Q: The target is a DUF2591 domain-containing protein, with this sequence: MDYSKLSDGEISVRLAYFLKPKYSATIHPHESTGANLSWNWFNTVQNTGYFPLRRAEELFPAMKKHRIGLTPSGKTVWQASHESGISSTHRNPLRAVAIVYLLLKESANVQDNPA

The starting antibody Fv, with each chain numbered sequentially, is: VH: QVQLTESGPGLVAPSQSLSITCTVSGFSLTRNSVHWVRQPPGKGLEWLVVIWLNGKAKYNSALKSRLSISKDNSKSQVFLKMNSLQTDDTAMYYCARNTLMDYWGQGTTLTVSS VL: DIELTQSPATLSVTPGDSVSLSCRASQSVDHDLHWYQQKSHESPRLLIKYASTLMSGIPSRFSGSGSGTDFTLSINSVETEDFGMYFCQQDDDYPYTFGGGTKLEIK

A: All structures and outcomes here are computed, with effects on binding inferred from how the modelled interfaces score.

Q: The first trial pairs H:Asn32Gln with L:Asp32Tyr, where H: and L: mark the antibody chains and target residues go unprefixed. What happens?

A: Predicted affinity decreases sharply. H:Asn32 in CDR-H1 has no stable contact, whereas L:Asp32 in CDR-L1 forms salt bridges with Lys65 and Lys105. The variant cannot be placed reliably on the target. Losing the acid is a plausible cause, though the swaps are not separated. The starting design stays.

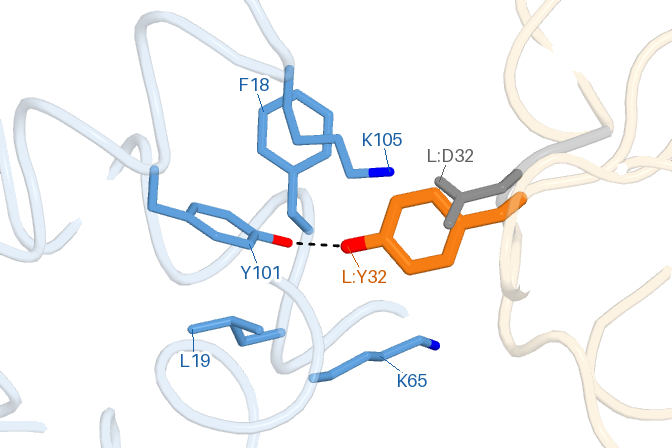
L:Asp32Tyr near Phe18, Lys65 and Lys105, with the old side chain gray, the new one orange and target residues blue. In every panel, a dashed line is a polar contact in that particular model; the discussion ignores those that don't recur across predictions.

Q: What about H:Leu100Asp in CDR-H3?

A: It is predicted to be harmful and is dropped. The leucine only grazes Lys105, and the aspartate only grazes Ser107. The binder shifts, and L:Ser52 gains a hydrogen bond to Tyr17. Such light contacts do not explain the loss.

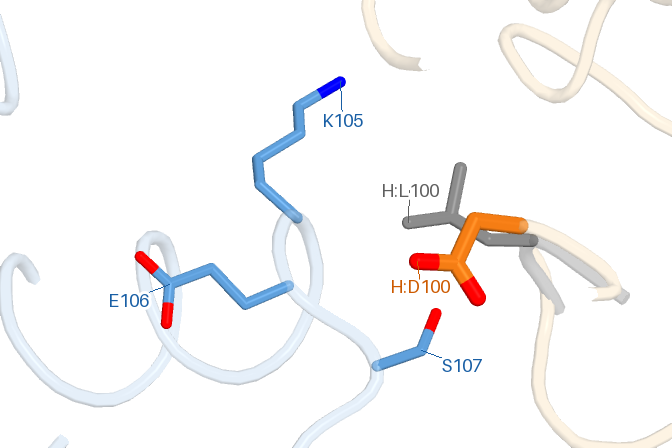
H:Leu100Asp beside Lys105, Glu106 and Ser107.

Q: And H:Asn54Tyr, L:His31Leu and L:Asp92Tyr together?

A: The set is inferior to the start by the score. H:Asn54 in CDR-H2 hydrogen-bonds to the backbone of Glu83 and Ser84, while tyrosine merely rests against Gly85. L:Leu31 keeps the histidine's contact with Pro21 and adds Tyr17. L:Tyr92 in CDR-L3 lies against Lys65 with a backbone hydrogen bond, but the salt bridges to that lysine from both L:Asp92 and L:Asp30 vanish. The new packing apparently cannot repay the lost polar contacts.

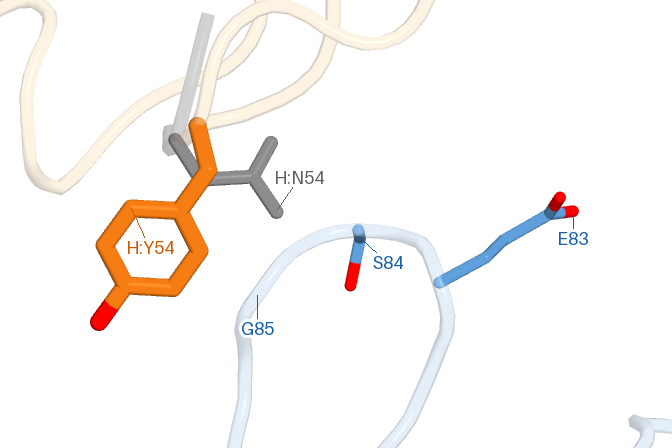
H:Asn54Tyr beside Glu83, Ser84 and Gly85.

Q: How do H:Ser33Arg and L:His31Arg fare?

A: Predicted affinity increases, making this the best design so far. H:Ser33 has no lasting contact, but arginine reaches the backbone of Leu103 and Leu104. L:His31 touches Pro21, whereas arginine lies along Tyr17, Phe18 and Pro21 and hydrogen-bonds to the Tyr17 backbone. Its long stem and polar tip seem suited to that helix end. The binder shifts, adding H:Trp52 contacts with His82 and Glu83 and breaking a backbone bond between H:Asn54 and Ser84. Either arginine could be responsible, and both carry forward.

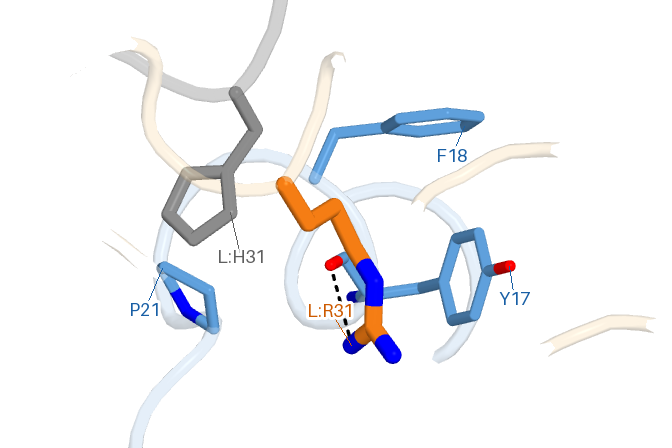
L:His31Arg with Tyr17, Phe18 and Pro21.

Q: What follows from H:Arg31Ile, H:Arg33Ser and L:Arg31His?

A: They are computed to be highly unfavorable, so both new arginines stay. H:Ile31 trades a faint touch on Asn109 for packing against Val110, and L:Tyr94 gains a hydrogen bond to Glu83 as the binder moves. However, H:Ser33 loses the bonds to Leu103 and Leu104, and L:His31 only skims the patch that arginine covers. Undoing the previous gain probably contributes.

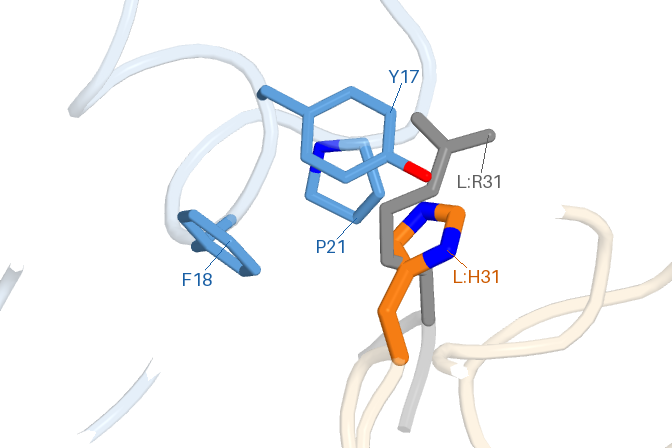
L:Arg31His with Tyr17, Phe18 and Pro21.

Q: Next come L:Asp30His and L:Arg31Lys. What is the result?

A: The pair is predicted to be deleterious and is not kept. L:Asp30 now only brushes Phe18 and Lys65, and histidine likewise brushes Lys65. L:Lys31 still meets Tyr17 and Pro21 but loses Phe18 and the backbone hydrogen bond. This suggests that arginine's broad guanidinium group supplies something beyond positive charge.

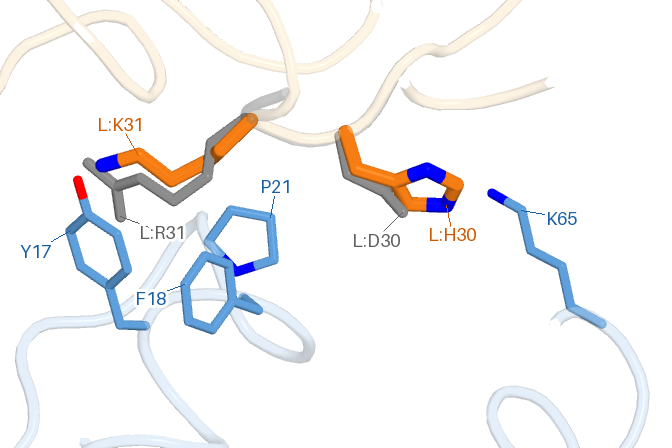
L:Arg31Lys and L:Asp30His near Tyr17, Phe18, Pro21 and Lys65.

Q: What does L:Asp92Gln do alone?

A: Predicted affinity decreases, and the aspartate stays. Glutamine packs against Lys65 and hydrogen-bonds to it through both side chain and backbone, but cannot form the salt bridge. Charge pairing seems to matter more here than added neutral contacts.

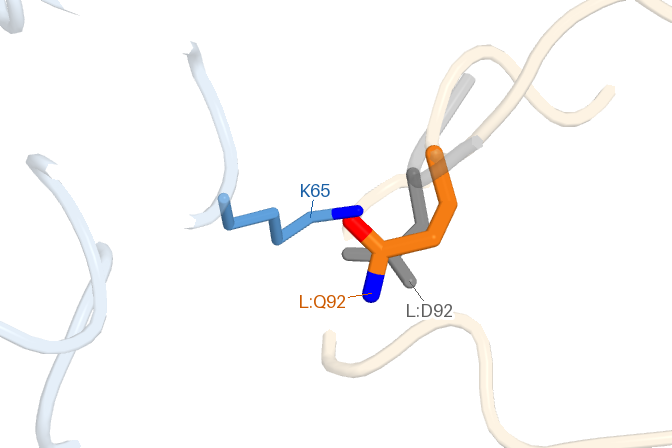
L:Asp92Gln facing Lys65.

Q: How about H:Asn54Tyr with L:Asp30Glu and L:Tyr50Met?

A: This variant is far inferior to the best design so far by the score, and it yields no trustworthy arrangement. Before the swaps, L:Tyr50 in CDR-L2 lies against Tyr17 and Phe18 and hydrogen-bonds to the Lys105 backbone. Methionine has neither its ring nor its hydroxyl. The amide of H:Asn54 goes too, and the lightly engaged L:Asp30 is lengthened, so the blame cannot be assigned.

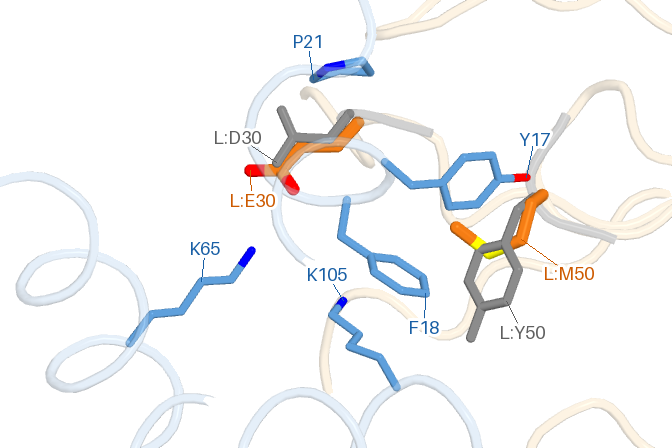
L:Tyr50Met and L:Asp30Glu near Tyr17, Phe18, Lys65 and Lys105.

Q: And H:Arg31Leu, L:Arg31Tyr and L:Thr53Phe?

A: These are computed to be unfavorable and are discarded. H:Leu31 exchanges a marginal contact with Asn109 for one with Ala108. L:Tyr31 retains only Pro21, and L:Phe53 packs against Tyr17 in place of the threonine's hydrogen bond. The binder moves, and L:Tyr50 comes away from Tyr17. That target residue may need polar partners as well as hydrophobic cover.

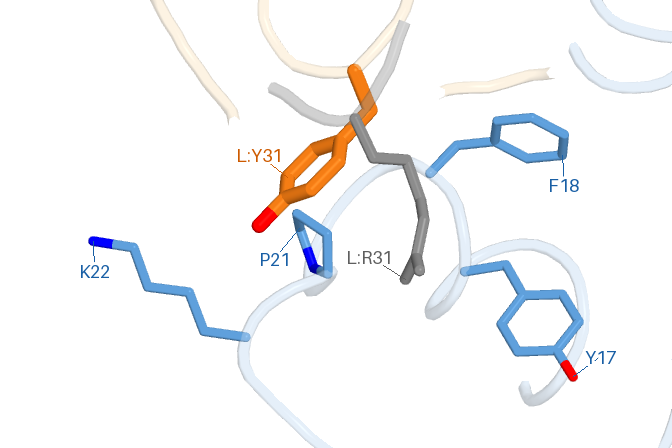
L:Arg31Tyr near Tyr17, Phe18, Pro21 and Lys22.

Q: What is the effect of L:Asp30Tyr?

A: It is predicted to be beneficial and joins the best design so far. The aspartate hardly reaches Phe18 or Lys65, whereas tyrosine settles against Leu19 and Pro21. Neighboring L:Arg31 also gains a hydrogen bond to the Pro21 backbone. A large ring probably suits this nonpolar surface better than an acid that no longer has a salt bridge.

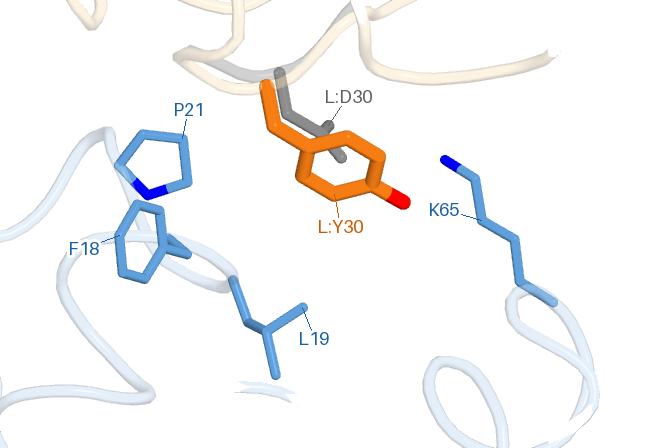
L:Asp30Tyr with Phe18, Leu19, Pro21 and Lys65.

Q: What about H:Asn54Asp?

A: Predicted affinity decreases steeply, so asparagine stays. Its hydrogen bonds to the Glu83 and Ser84 backbone and its packing on Ser84 and Gly85 fade to glancing contacts. H:Arg33 also loses its bond to Leu103. Aspartate is similar in shape, but its side chain cannot donate a hydrogen bond to a carbonyl, and nearby Glu83 may repel it.

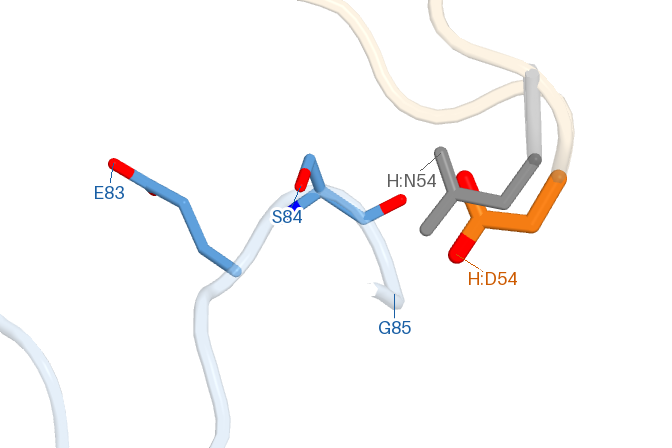
H:Asn54Asp beside Glu83, Ser84 and Gly85.

Q: How do H:Leu53Phe, H:Thr99His and L:Tyr30Met come out?

A: Together they are predicted to be neutral, and none is adopted. H:Leu53 just reaches Ser84, while phenylalanine covers Ser84, Gly85 and Ile86. H:Thr99 skims Leu104 through Glu106, while histidine presses against Lys105, and H:Asn98 gains a bond to the Ser107 backbone. L:Met30 keeps the Leu19 and Pro21 contacts, but L:Arg31 loses its bond to Pro21. Gains and losses may cancel.

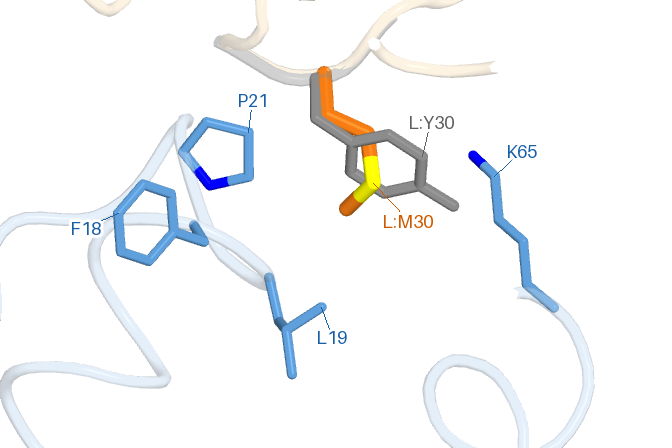
L:Tyr30Met with Phe18, Leu19, Pro21 and Lys65.

Q: What of L:Arg31His, L:Asp32Thr and L:Thr53Asp?

A: The combination is predicted to be very harmful and is set aside. L:His31 keeps the bond to Tyr17 but loses Phe18 and the bond to Pro21. L:Thr32 touches Phe18 instead of pairing with Lys105, and L:Asp53 gives up the hydrogen bond to Tyr17. Framework residue L:Ser67 leaves Pro21. L:Asp92 picks up a salt bridge to Lys105 and L:Tyr50 a bond to Tyr17, apparently too little to compensate.

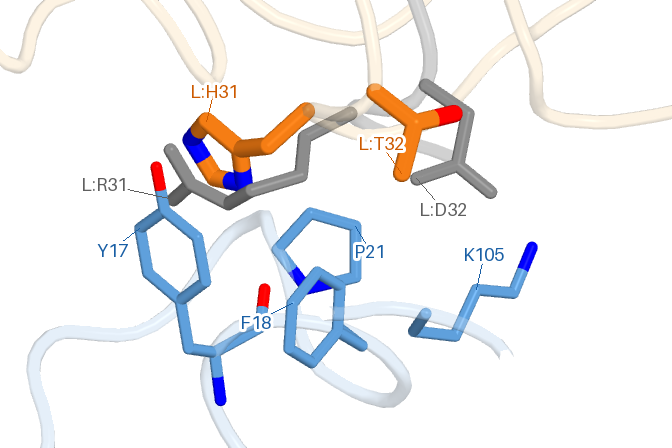
L:Arg31His and L:Asp32Thr near Tyr17, Phe18, Pro21 and Lys105.

Q: Now take H:Arg33Ser, H:Leu53Phe and H:Thr99His. What happens?

A: The result is superior by the score, and all three enter the best design so far. H:Ser33 gives up the bonds to Leu103 and Leu104 and only brushes Asn109. H:Phe53 extends leucine's slight contact across Ser84, Gly85, Ile86 and Val110. H:His99 packs against Lys105 and, unlike threonine, hydrogen-bonds to the backbone of Lys105 and Glu106. L:Tyr50 trades packing on Tyr17 for Lys105, and L:Arg31 loses its Pro21 bond.

Q: How does that compare with the earlier trial of those two rings?

A: That variant has H:Arg33 and L:Met30, whereas this one has H:Ser33 and L:Tyr30. The smaller serine may give histidine room to reach the target backbone, but the retained tyrosine could also explain the difference.

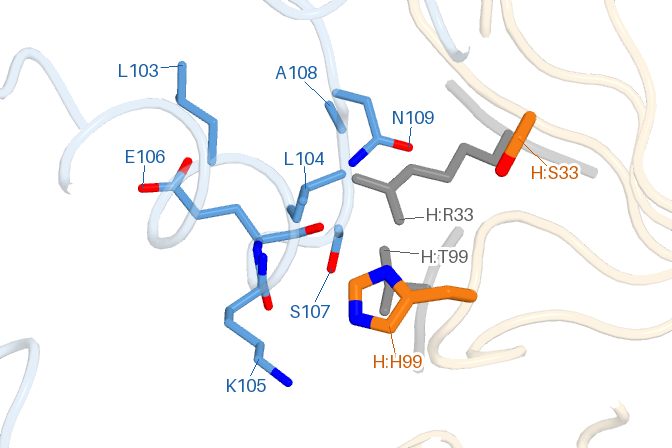
H:Thr99His and H:Arg33Ser along the target stretch from Leu103 to Asn109.

Q: What do H:Arg31Lys, L:Arg31Pro and L:Tyr50Met give?

A: A large decrease in predicted affinity, with no dependable model of the complex, so none is kept. Beforehand, H:Arg31 touches Val110 and makes a backbone bond with Asn109, which lysine could in principle preserve. Proline cannot match the reach of L:Arg31 across Tyr17, Phe18 and Pro21, and methionine lacks the hydroxyl L:Tyr50 can offer the Lys105 backbone. The light-chain swaps are thus the likelier causes.

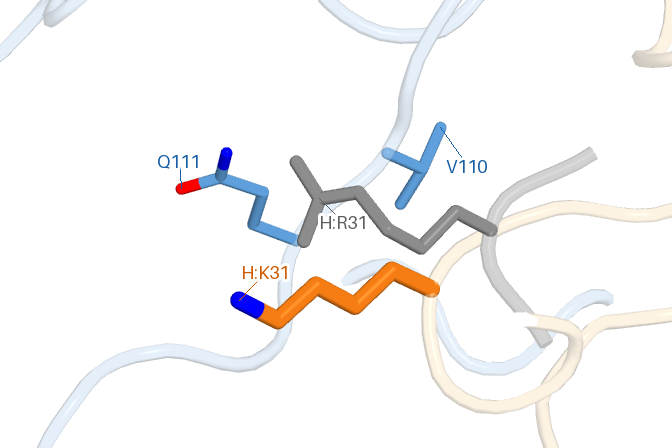
H:Arg31Lys near Val110 and Gln111.

Q: And H:Phe53Met with H:Asn54Asp?

A: They are predicted to be strongly deleterious and are dropped. Methionine keeps only Ile86 from the ring's broad footprint, and aspartate again loses the bonds to Glu83 and Ser84. The binder shifts, and H:His99 loses its bonds to Lys105 and Glu106. Given the earlier result, aspartate may account for much of this.

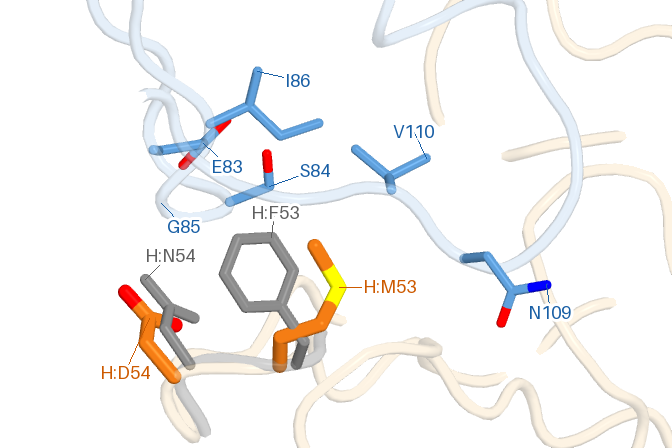
H:Phe53Met and H:Asn54Asp near Glu83, Ser84, Gly85, Ile86 and Val110.

Q: What does H:Asn54Asp do by itself in this background?

A: It is computed to be very unfavorable here too, and asparagine remains. The bonds to Glu83 and Ser84 disappear, H:Phe53 leaves Ser84, and L:Tyr30 leaves Leu19. H:Lys58 gains a salt bridge with Glu83, and H:Ser33 and L:Arg31 gain hydrogen bonds to Asn109 and Pro21. These additions seem unable to replace the amide's hold on the loop.

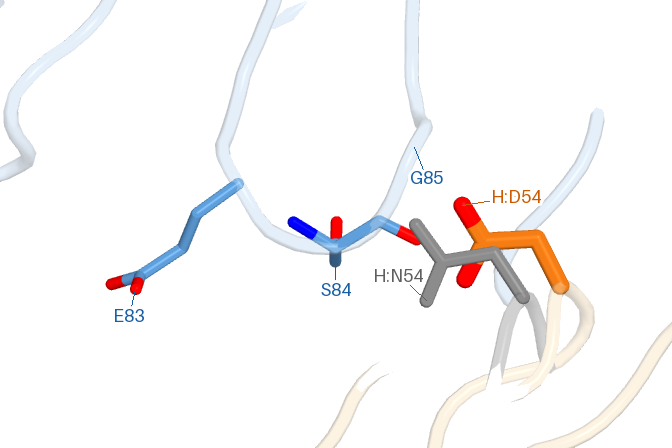
H:Asn54Asp next to Glu83, Ser84 and Gly85.

Q: What about H:Asp102Gly in CDR-H3?

A: It is predicted to be harmless but brings no gain, so it is not adopted. Aspartate only grazes Ser107, and glycine has no stable contact, consistent with a peripheral position.

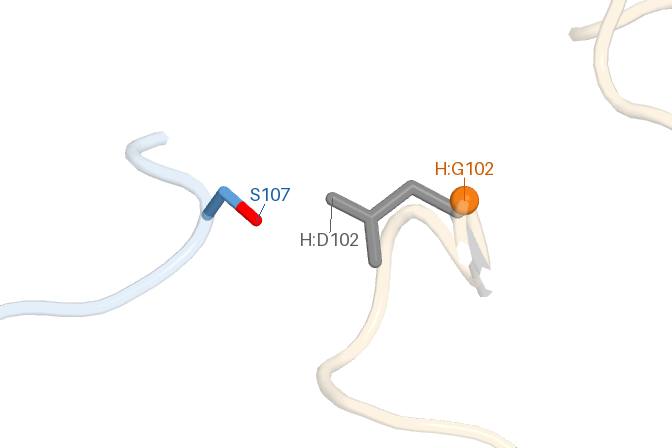
H:Asp102Gly near Ser107.

Q: Which design is best overall?

A: The one carrying H:Leu53Phe, H:Thr99His, L:Asp30Tyr and L:His31Arg, with H:Ser33 restored. It is far superior to the start by the score, and its interface is modelled with confidence.

Its sequence is: VH: QVQLTESGPGLVAPSQSLSITCTVSGFSLTRNSVHWVRQPPGKGLEWLVVIWFNGKAKYNSALKSRLSISKDNSKSQVFLKMNSLQTDDTAMYYCARNHLMDYWGQGTTLTVSS VL: DIELTQSPATLSVTPGDSVSLSCRASQSVYRDLHWYQQKSHESPRLLIKYASTLMSGIPSRFSGSGSGTDFTLSINSVETEDFGMYFCQQDDDYPYTFGGGTKLEIK

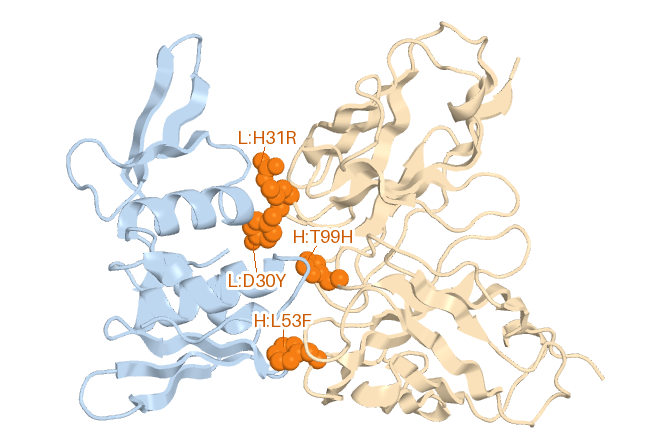
The whole final complex, with the target pale blue, the binder pale orange and side chains that differ from the start shown as orange spheres.

Q: What does this target want from a binder?

A: On the patch from Tyr17 to Pro21, the predictions favor a large ring at L:Tyr30 and the long, hydrogen-bonding L:Arg31, supported by the hydroxyl of L:Thr53. Lys65 and Lys105 are met by the acids L:Asp92 and L:Asp32, with L:Tyr50 spanning Phe18 and Lys105. The stretch from His82 to Ile86 takes the aromatic H:Trp52 and H:Phe53 and the neutral amide of H:Asn54. The backbone from Lys105 to Asn109 accepts hydrogen bonding from H:His99, H:Asn98 and H:Arg31.

Single swaps give the firmest guidance: the predictions favor tyrosine over aspartate at L:30, and argue against aspartate at H:54 or H:100 and against trading L:Asp92 for a neutral amide. Replacing L:Arg31, L:Asp32 or L:Tyr50 also looks unfavorable, though that evidence comes only from combined swaps.